Student: One glutamate, in a loop of this RNA-binding S4 domain-containing protein from Synechococcales, sits amid side chains from both chains of an antibody Fv.
The target is: MAVRFELRPVAELALPAPRPQRDLHTVEASQRLDAVASAGFGLSRNRMATLIREGAVRINWKVVTSPSRELAVGERVQLEGRGELRVEGVSETKRGCWRIHLIRS
The starting Fv is: VH: EVQLVESGGGLVQPGGSLRLSCAASGFDLEDKSIHWVRQAPGKGLEWVAYIFALIEFTSYADSVKGRFTISADTSKNTAYLQMNSLRAEDTAVYYCARMNKLRGNSFDYWGQGTLVTVSS VL: DIQMTQSPSSLSASVGDRVTITCRASQSIGNFLAWYQQKPGKAPKLLIYSASSLASGVPSRFSGSRSGTDFTLTISSLQPEDFATYYCQQGYKPSGPITFGQGTKVEIK

A model of the two together, with the target as the first chain:
């Protein structure tokens, strides 16, 4: 008996399957969108900058076209076709860089 | 000047195959999302497939999944639609269109279309 | 999938008339709504993007508006070249599924 059925509202039945979430940590010289998203999505920084300028990236569902836009804790970055990053934490390293904790889904 | 030119349409029997081309000029195809949209005679517009070569991502309408494959050759600035297991209901004019993500994901440029007829 | 219900399916109008065409989305799509004009034997032409922004080279008699999930294309004074079929298109997800309204044929009265 591995499967159980419960009567649920239609909205709960329509919920998408949970996306796998991964914790990612990156160290960057700044909190710039192009640097953080490049690390989080696994793309070159040049490709990431092109994607941002072409409108493929949103922050909190709004299109952002500036690669230099700085990310803050709590912001969610969406990339067309690749999913979402959520900025969970930012801390300064001993060398003056920034350690950024991301949740990728 | 931005242009999209479709080619490769024609008459084919049910169960046959056909490959459409969409040659782009005036922009780098790799940097834009390219879509195929079809229109059956006397009918409305139906989205078919999408490719975004820069991120190596594709998607398809349910009606064509498993039968159609969209691809791109960025060195030729050209997208392709490989259509297999064709059916009568695939008869349509096929357009390729460029999406402008800075303009609300609208299609700002369309080719003139290529006719595919699937008939015995 | 997001369904676009467009109305009316056809209408007859005279030159100079004000024409209104509506589309309703089955769920929220924000401003990711475009309007197209299509003449027989031609590809669609973008008129309005982002619900209310006029595309380049499109006459100012065309306008778009949004109220929630209801979208309206208005032609303030119909011209002879405006007799065509009009489609709305939602683009909420750029990777699709992309859906169109069924079209509205505007005919000369």
């Amino acid at each position: 008996m591995a499967v159980r059925f419960e009567l649920r509202p239609v909205a709960e039945l329509a919920l998408p399957a949970p996306r796998p979430q991964r914790d990612l940590h990156t160290v960057e010289a700044s909190q710039r969108l192009d640097a953080v998203a490049s690390a989080g999505f696994g793309l070159s920084r040049n490709r990431m900058a092109t994607l941002i300028r072409e409108g493929a990236v949103r922050i909190n569902w709004k299109v952002v076209t500036s690669p230099s836009r700085e990310l803050a804790v709590g912001e969610r970055v969406q990339l067309e076709g690749r999913g979402e990053l959520r900025v969970e934490g930012v801390s300064e390293t001993k060398r003056g860089c920034w350690r950024i904790h991301l949740i990728r889904s | 000047e931005v242009q999209l030119v479709e080619s490769g349409g024609g008459l084919v029997q049910p169960g046959g195959s056909l490959r459409l081309s969409c040659a782009a000029s005036g922009f780098d195809l790799e940097d834009k999302s390219i879509h195929w949209v079809r229109q059956a005679p006397g009918k409305g517009l139906e989205w078919v497939a999408y490719i975004f070569a820069l991120i190596e991502f594709t998607s398809y309408a349910d009606s064509v999944k498993g039968r159609f494959t969209i691809s791109a050759d960025t060195s030729k600035n050209t997208a392709y639609l490989q259509m297999n297991s064709l059916r009568a209901e695939d008869t349509a004019v096929y357009y390729c269109a460029r999406m402008n993500k800075l303009r609300g994901n609208s299609f700002d440029y369309w080719g003139q279309g290529t006719l595919v007829t699937v008939s015995s | 999938d997001i369904q676009m219900t467009q109305s009316p399916s056809s209408l007859s109008a005279s030159v100079g008339d004000r024409v209104t065409i509506t589309c309703r989305a089955s769920q929220s799509i924000g401003n990711f709504l475009a309007w197209y004009q299509q003449k027989p034997g031609k590809a669609p032409k973008l008129l309005i993007y982002s619900a209310s922004s006029l595309a380049s080279g499109v006459p100012s008699r065309f306008s778009g508006s949004r109220s929630g999930t209801d979208f309206t294309l208005t032609i303030s004074s119909l011209q002879p070249e405006d007799f065509a079929t009009y489609y709305c298109q939602q683009g909420y997800k750029p990777s699709g599924p992309i859906t169109f309204g069924q079209g509205t044929k505007v005919e000369i009265k």
What surrounds that glutamate?

Tutor: With each chain numbered sequentially, it is target E80. It hydrogen-bonds to VH S33 and Y50 and forms a salt bridge with VH K101. Nearby, CDR-H1 and CDR-H2 meet a target helix bearing R47, T50, L51 and E54. All structures and effects here are predictions, not measurements.

Student: VH L102 touches target E54 and G55, VL F32 lies against target R58, and VL Y92 grazes it. What if they change together: L102->N, F32->W and Y92->Q?

Tutor: That mutant is computed to be strongly unfavorable. It has no reliable placement on the target, and no single mutation can be blamed.

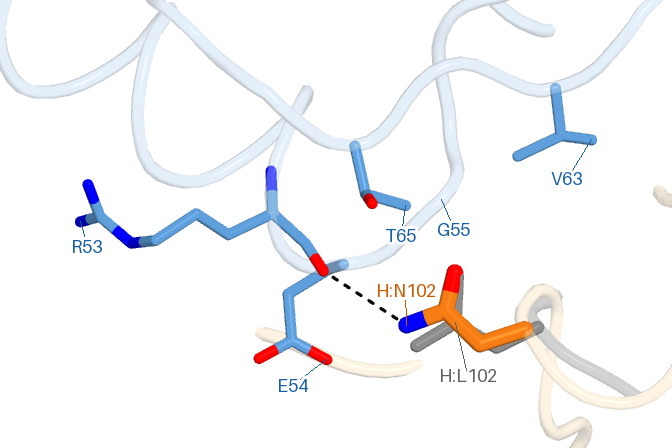
VH L102->N near target E54 and G55, with the old side chain gray, the new one orange and target residues blue. These views use one predicted model apiece and draw its polar contacts as dashes; the text goes by what most predictions agree on, which may be fewer bonds.

Student: And VH S33->W, replacing a hydrogen bond partner of target E80?

Tutor: It is computed to be very unfavorable, leaving the binding mode uncertain. Tryptophan probably cannot fit where the small serine sat.

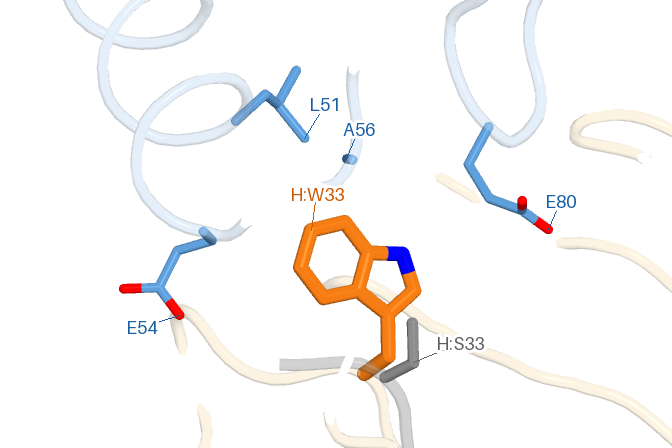
VH S33->W with target L51, E54, A56 and E80.

Student: VH D31 rests against target T50. What does D31->E do?

Tutor: This is computed to be favorable, so it enters the parent sequence. Glutamate keeps the T50 contact but comes near the like charge of target E54, so the contacts don't explain the gain.

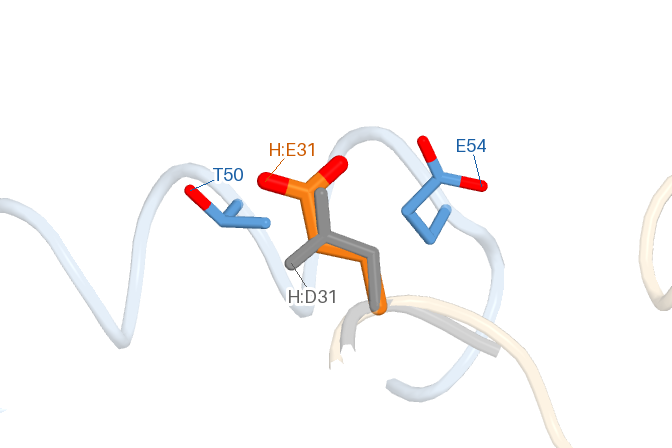
VH D31->E beside target T50 and E54.

Student: Next door, VH K32 forms a salt bridge with target E54. How about K32->E?

Tutor: The reversal is computed to be strongly unfavorable, and no dependable complex emerges. It likely turns attraction to E54 into repulsion.

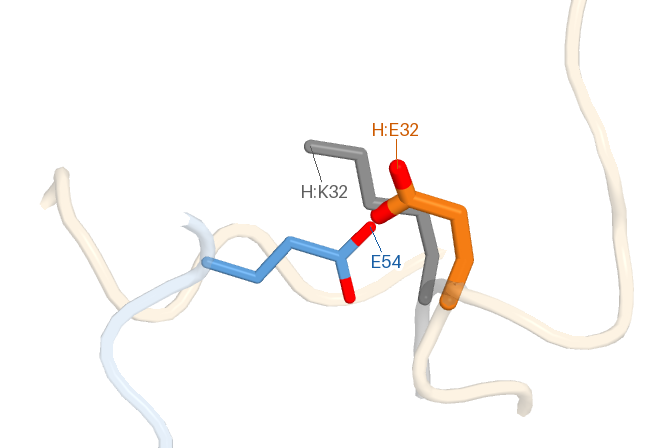
VH K32->E opposite target E54.

Student: In the current parent sequence, VH S33 only brushes target E80. What about S33->K?

Tutor: Despite the complementary charge, it is computed to be highly unfavorable, with no settled binding mode. Taken with tryptophan, this suggests the position has little room.

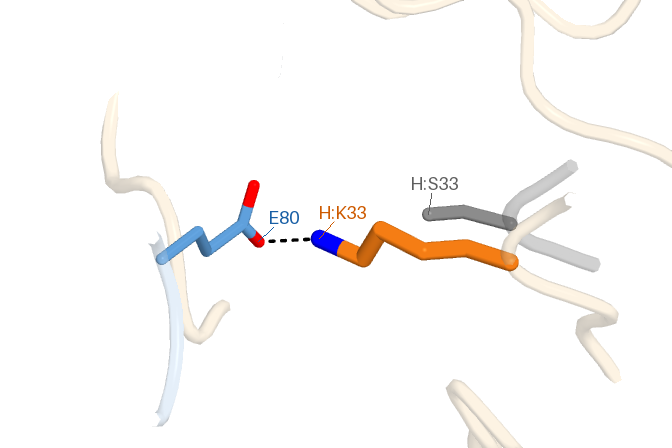
VH S33->K near target E80.

Student: VH I55, in CDR-H2, contacts target L51 and E80. What happens with I55->W?

Tutor: That mutant is computed to be strongly unfavorable and cannot be positioned with confidence. The spot beside L51 may suit a compact hydrophobic group, which the broad indole ring is not.

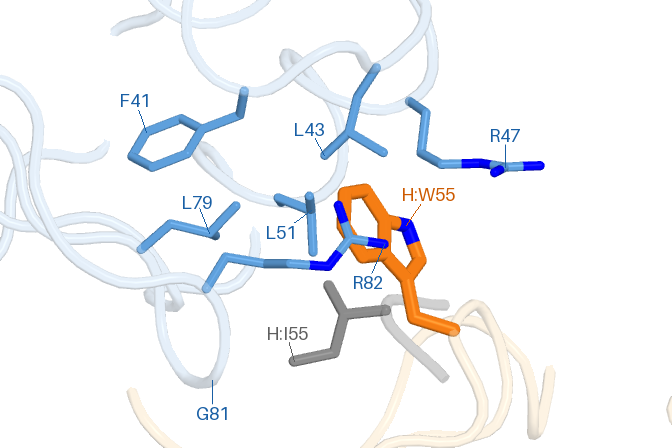
VH I55->W laid onto the parent's pose, among target F41, L43, L51 and R82.

Student: In CDR-L3, VL P94 touches target E80. And P94->I?

Tutor: It is computed to be favorable and is carried forward. Isoleucine reaches target R58, W61, Q78 and L79 as well as E80, and VL S95 gains a hydrogen bond to the target G81 backbone. Covering more surface probably outweighs some lost packing between VH K101 and E80.

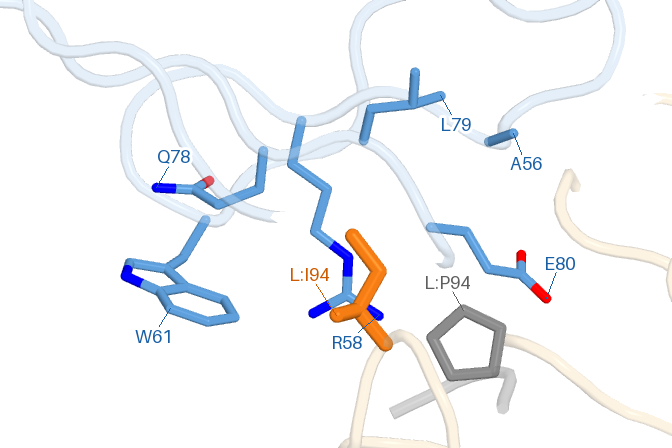
VL P94->I, with the old binder laid onto the new pose, near target R58, W61, Q78, L79 and E80.

Student: What about VL F32->W alone, where phenylalanine lies against target R58?

Tutor: The effect is computed to be neutral, so the parent sequence stands. Tryptophan keeps R58 and adds target V63, to no clear benefit. This hints that the earlier triple mutant suffered from its other mutations, or from the combination.

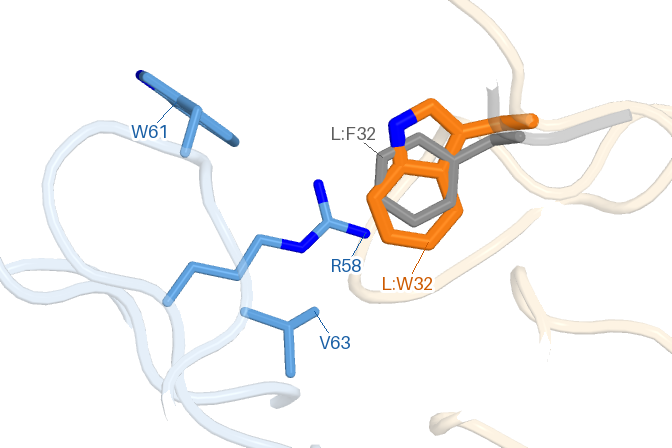
VL F32->W with target R58, W61 and V63.

Student: VL I94 now spans target R58, W61 and Q78 through E80. What does I94->D do?

Tutor: Aspartate is computed to be very unfavorable. It retains only E80, a like charge. The Fv shifts, and although VL S95 finds a hydrogen bond to E80, VH S33 and Y50 lose theirs. Repulsion and lost hydrophobic coverage probably both contribute.

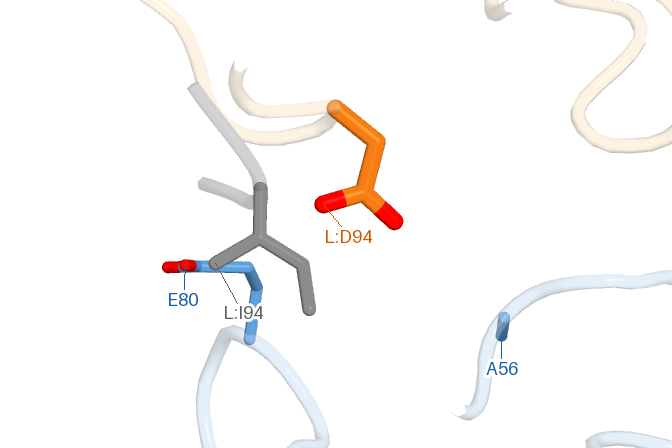
VL I94->D, with the old binder laid onto the new pose, beside target A56 and E80.

Student: VL S95 hydrogen-bonds to the target G81 backbone. How does S95->K fare?

Tutor: It is computed to be about neutral, and serine stays. Lysine trades the bond for contact with target G81 and R82. A few contacts appear elsewhere while VL I94 loses R58 and E80, so the changes may cancel.

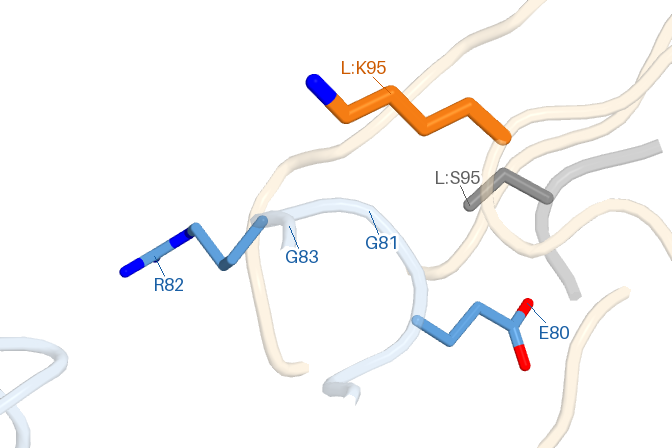
VL S95->K near target E80, G81 and R82.

Student: VH K101, in CDR-H3, touches target G55 and A56 and pairs with E80. What about K101->R?

Tutor: Here the computed result is essentially unchanged, and lysine is kept. Arginine preserves those interactions and reaches target E54, though VH S33 loses its bond to E80. Either cation seems to serve.

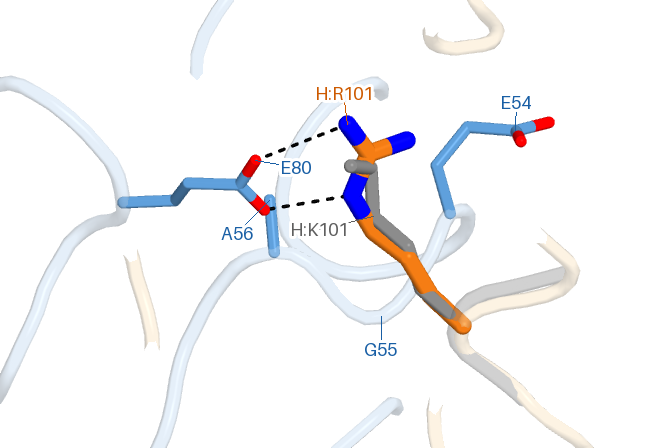
VH K101->R with target E54, G55, A56 and E80.

Student: VH F52 contacts target L51, A56 and E80, VL F32 contacts R58, and VL I98 has no lasting target contact. What if F52->L, F32->W and I98->V are combined?

Tutor: The combination is computed to be favorable, and all three join the parent sequence. L52 touches only E80, W32 adds V63, and V98 stays off the target. VH K32 gains packing against target E54, and VH I55 against L43 and R82. Perhaps the smaller leucine lets its neighbors settle closer, but although F32->W was neutral alone, no one mutation can be credited.

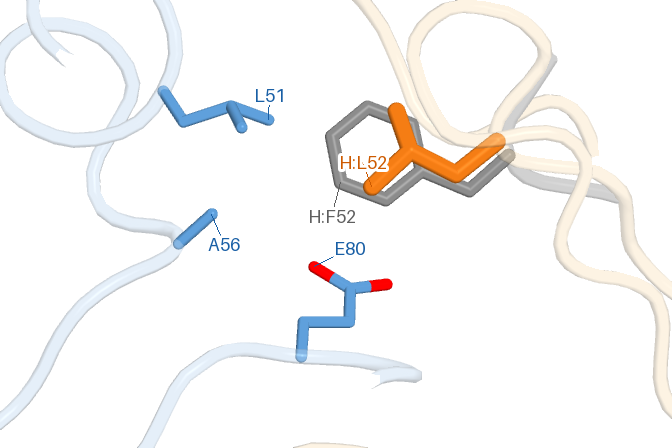
VH F52->L beside target L51, A56 and E80.

Student: VH L54 lies along target R47, T50 and L51, VH K101 pairs with E80, and VL W32 covers R58 and V63. How about L54->I, K101->L and W32->Y?

Tutor: Together they are computed to be strongly unfavorable. I54 keeps its contacts and adds a backbone hydrogen bond to R47, Y32 hydrogen-bonds to R58, and VH E30 pairs with R47. But L101 cannot form the E80 salt bridge, and VH S33 loses its bond there too. Weaker engagement of E80 is a plausible cause, though not an isolated one.

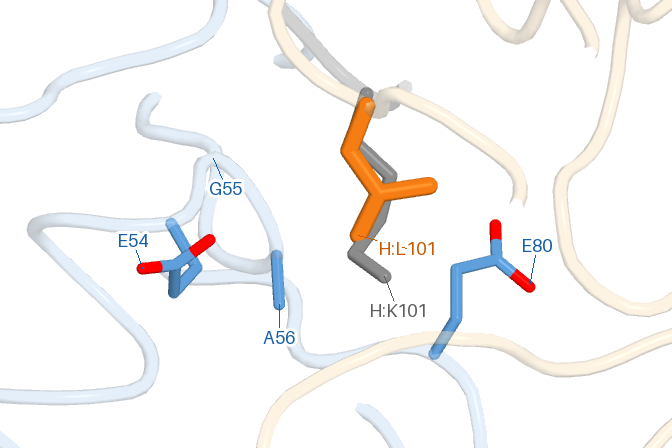
VH K101->L with target E54, G55, A56 and E80.

Student: Suppose we combine VH E31->D, at target T50, VH L54->V, on that same helix, and VL I94->W, at target R58 and Q78 through E80?

Tutor: This mutant is computed to be very unfavorable. D31 keeps T50, V54 loses it, and W94 adds target W61. VH E30 again pairs with R47, but VH S33, L52 and K101 each lose an interaction with E80. Tryptophan might crowd that region, yet the mutant also shortens residue 54 and undoes an earlier gain, so the blame is uncertain.

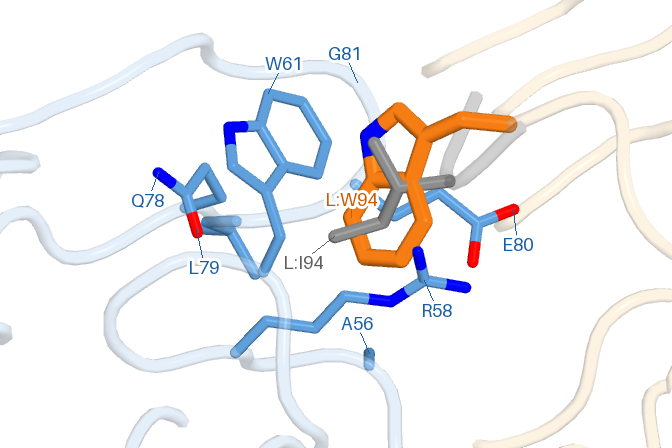
VL I94->W among target R58, W61, Q78, L79 and E80.

Student: VH F57 touches just target G81. What does F57->G do?

Tutor: Removing the ring is computed to be strongly unfavorable. Glycine makes no lasting contact, and VH K101 loses packing against E80. The ring probably covers backbone left accessible at G81, and glycine may also loosen CDR-H2.

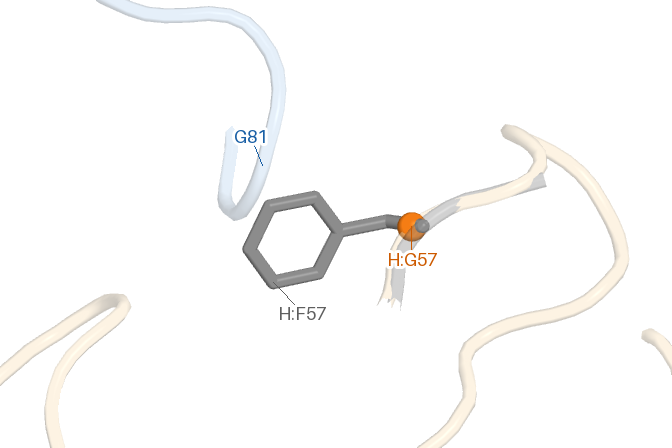
VH F57->G at target G81.

Student: VH I55 now contacts target L43, L51, G81 and R82, with a backbone hydrogen bond to R82. And I55->E?

Tutor: It is computed to be highly unfavorable, and the complex becomes uncertain. Even with R82 nearby, burying a carboxylate against two leucines is likely costly. Given the tryptophan result, both size and hydrophobicity seem to matter.

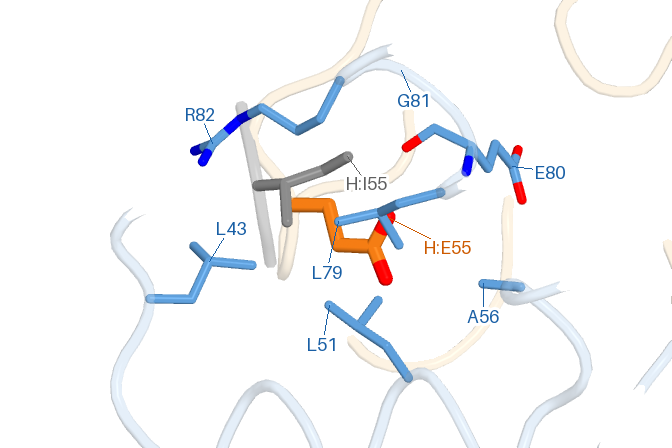
VH I55->E laid onto the parent's pose, near target L43, L51, G81 and R82.

Student: Which design comes out best overall?

Tutor: The one with VH D31->E and F52->L, plus VL F32->W, P94->I and I98->V. It is computed to be far more favorable than the start, with a confidently predicted interface.
Its sequence is: VH: EVQLVESGGGLVQPGGSLRLSCAASGFDLEEKSIHWVRQAPGKGLEWVAYILALIEFTSYADSVKGRFTISADTSKNTAYLQMNSLRAEDTAVYYCARMNKLRGNSFDYWGQGTLVTVSS VL: DIQMTQSPSSLSASVGDRVTITCRASQSIGNWLAWYQQKPGKAPKLLIYSASSLASGVPSRFSGSRSGTDFTLTISSLQPEDFATYYCQQGYKISGPVTFGQGTKVEIK

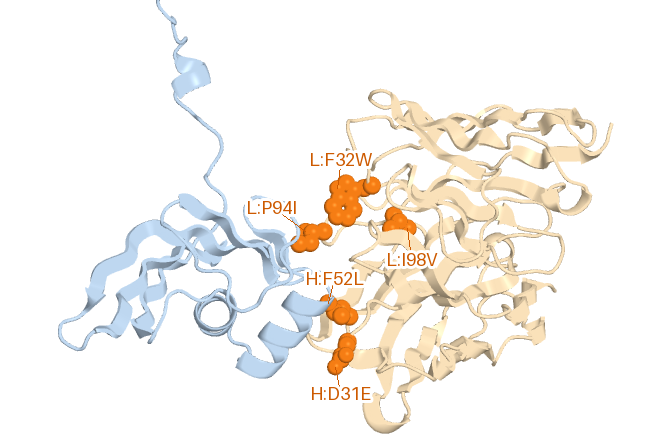
The final complex, with the target pale blue, the binder pale orange and side chains that differ from the start as orange spheres.

Student: So what does this target want from a binder?

Tutor: The predictions favor surrounding target E80 with a small hydrogen-bonding serine at VH 33, tyrosine at VH 50, and lysine or arginine at VH 101. They favor lysine at VH 32, facing target E54, and glutamate over aspartate at VH 31.

Around these, they favor hydrophobic side chains of fitting size: isoleucine at VH 55 against target L43 and L51, phenylalanine at VH 57 over G81, and isoleucine at VL 94 beside Q78 and L79. Leucines at VH 52 and 54 belong to the best design but are not tested singly. VL 32 accepts phenylalanine or tryptophan, and VL 95 serine or lysine.

They argue against bulk at VH 33 or 55, acids at VH 32, VH 55 or VL 94, stripping the ring from VH 57, and giving up the network around E80 for new contacts at the edges.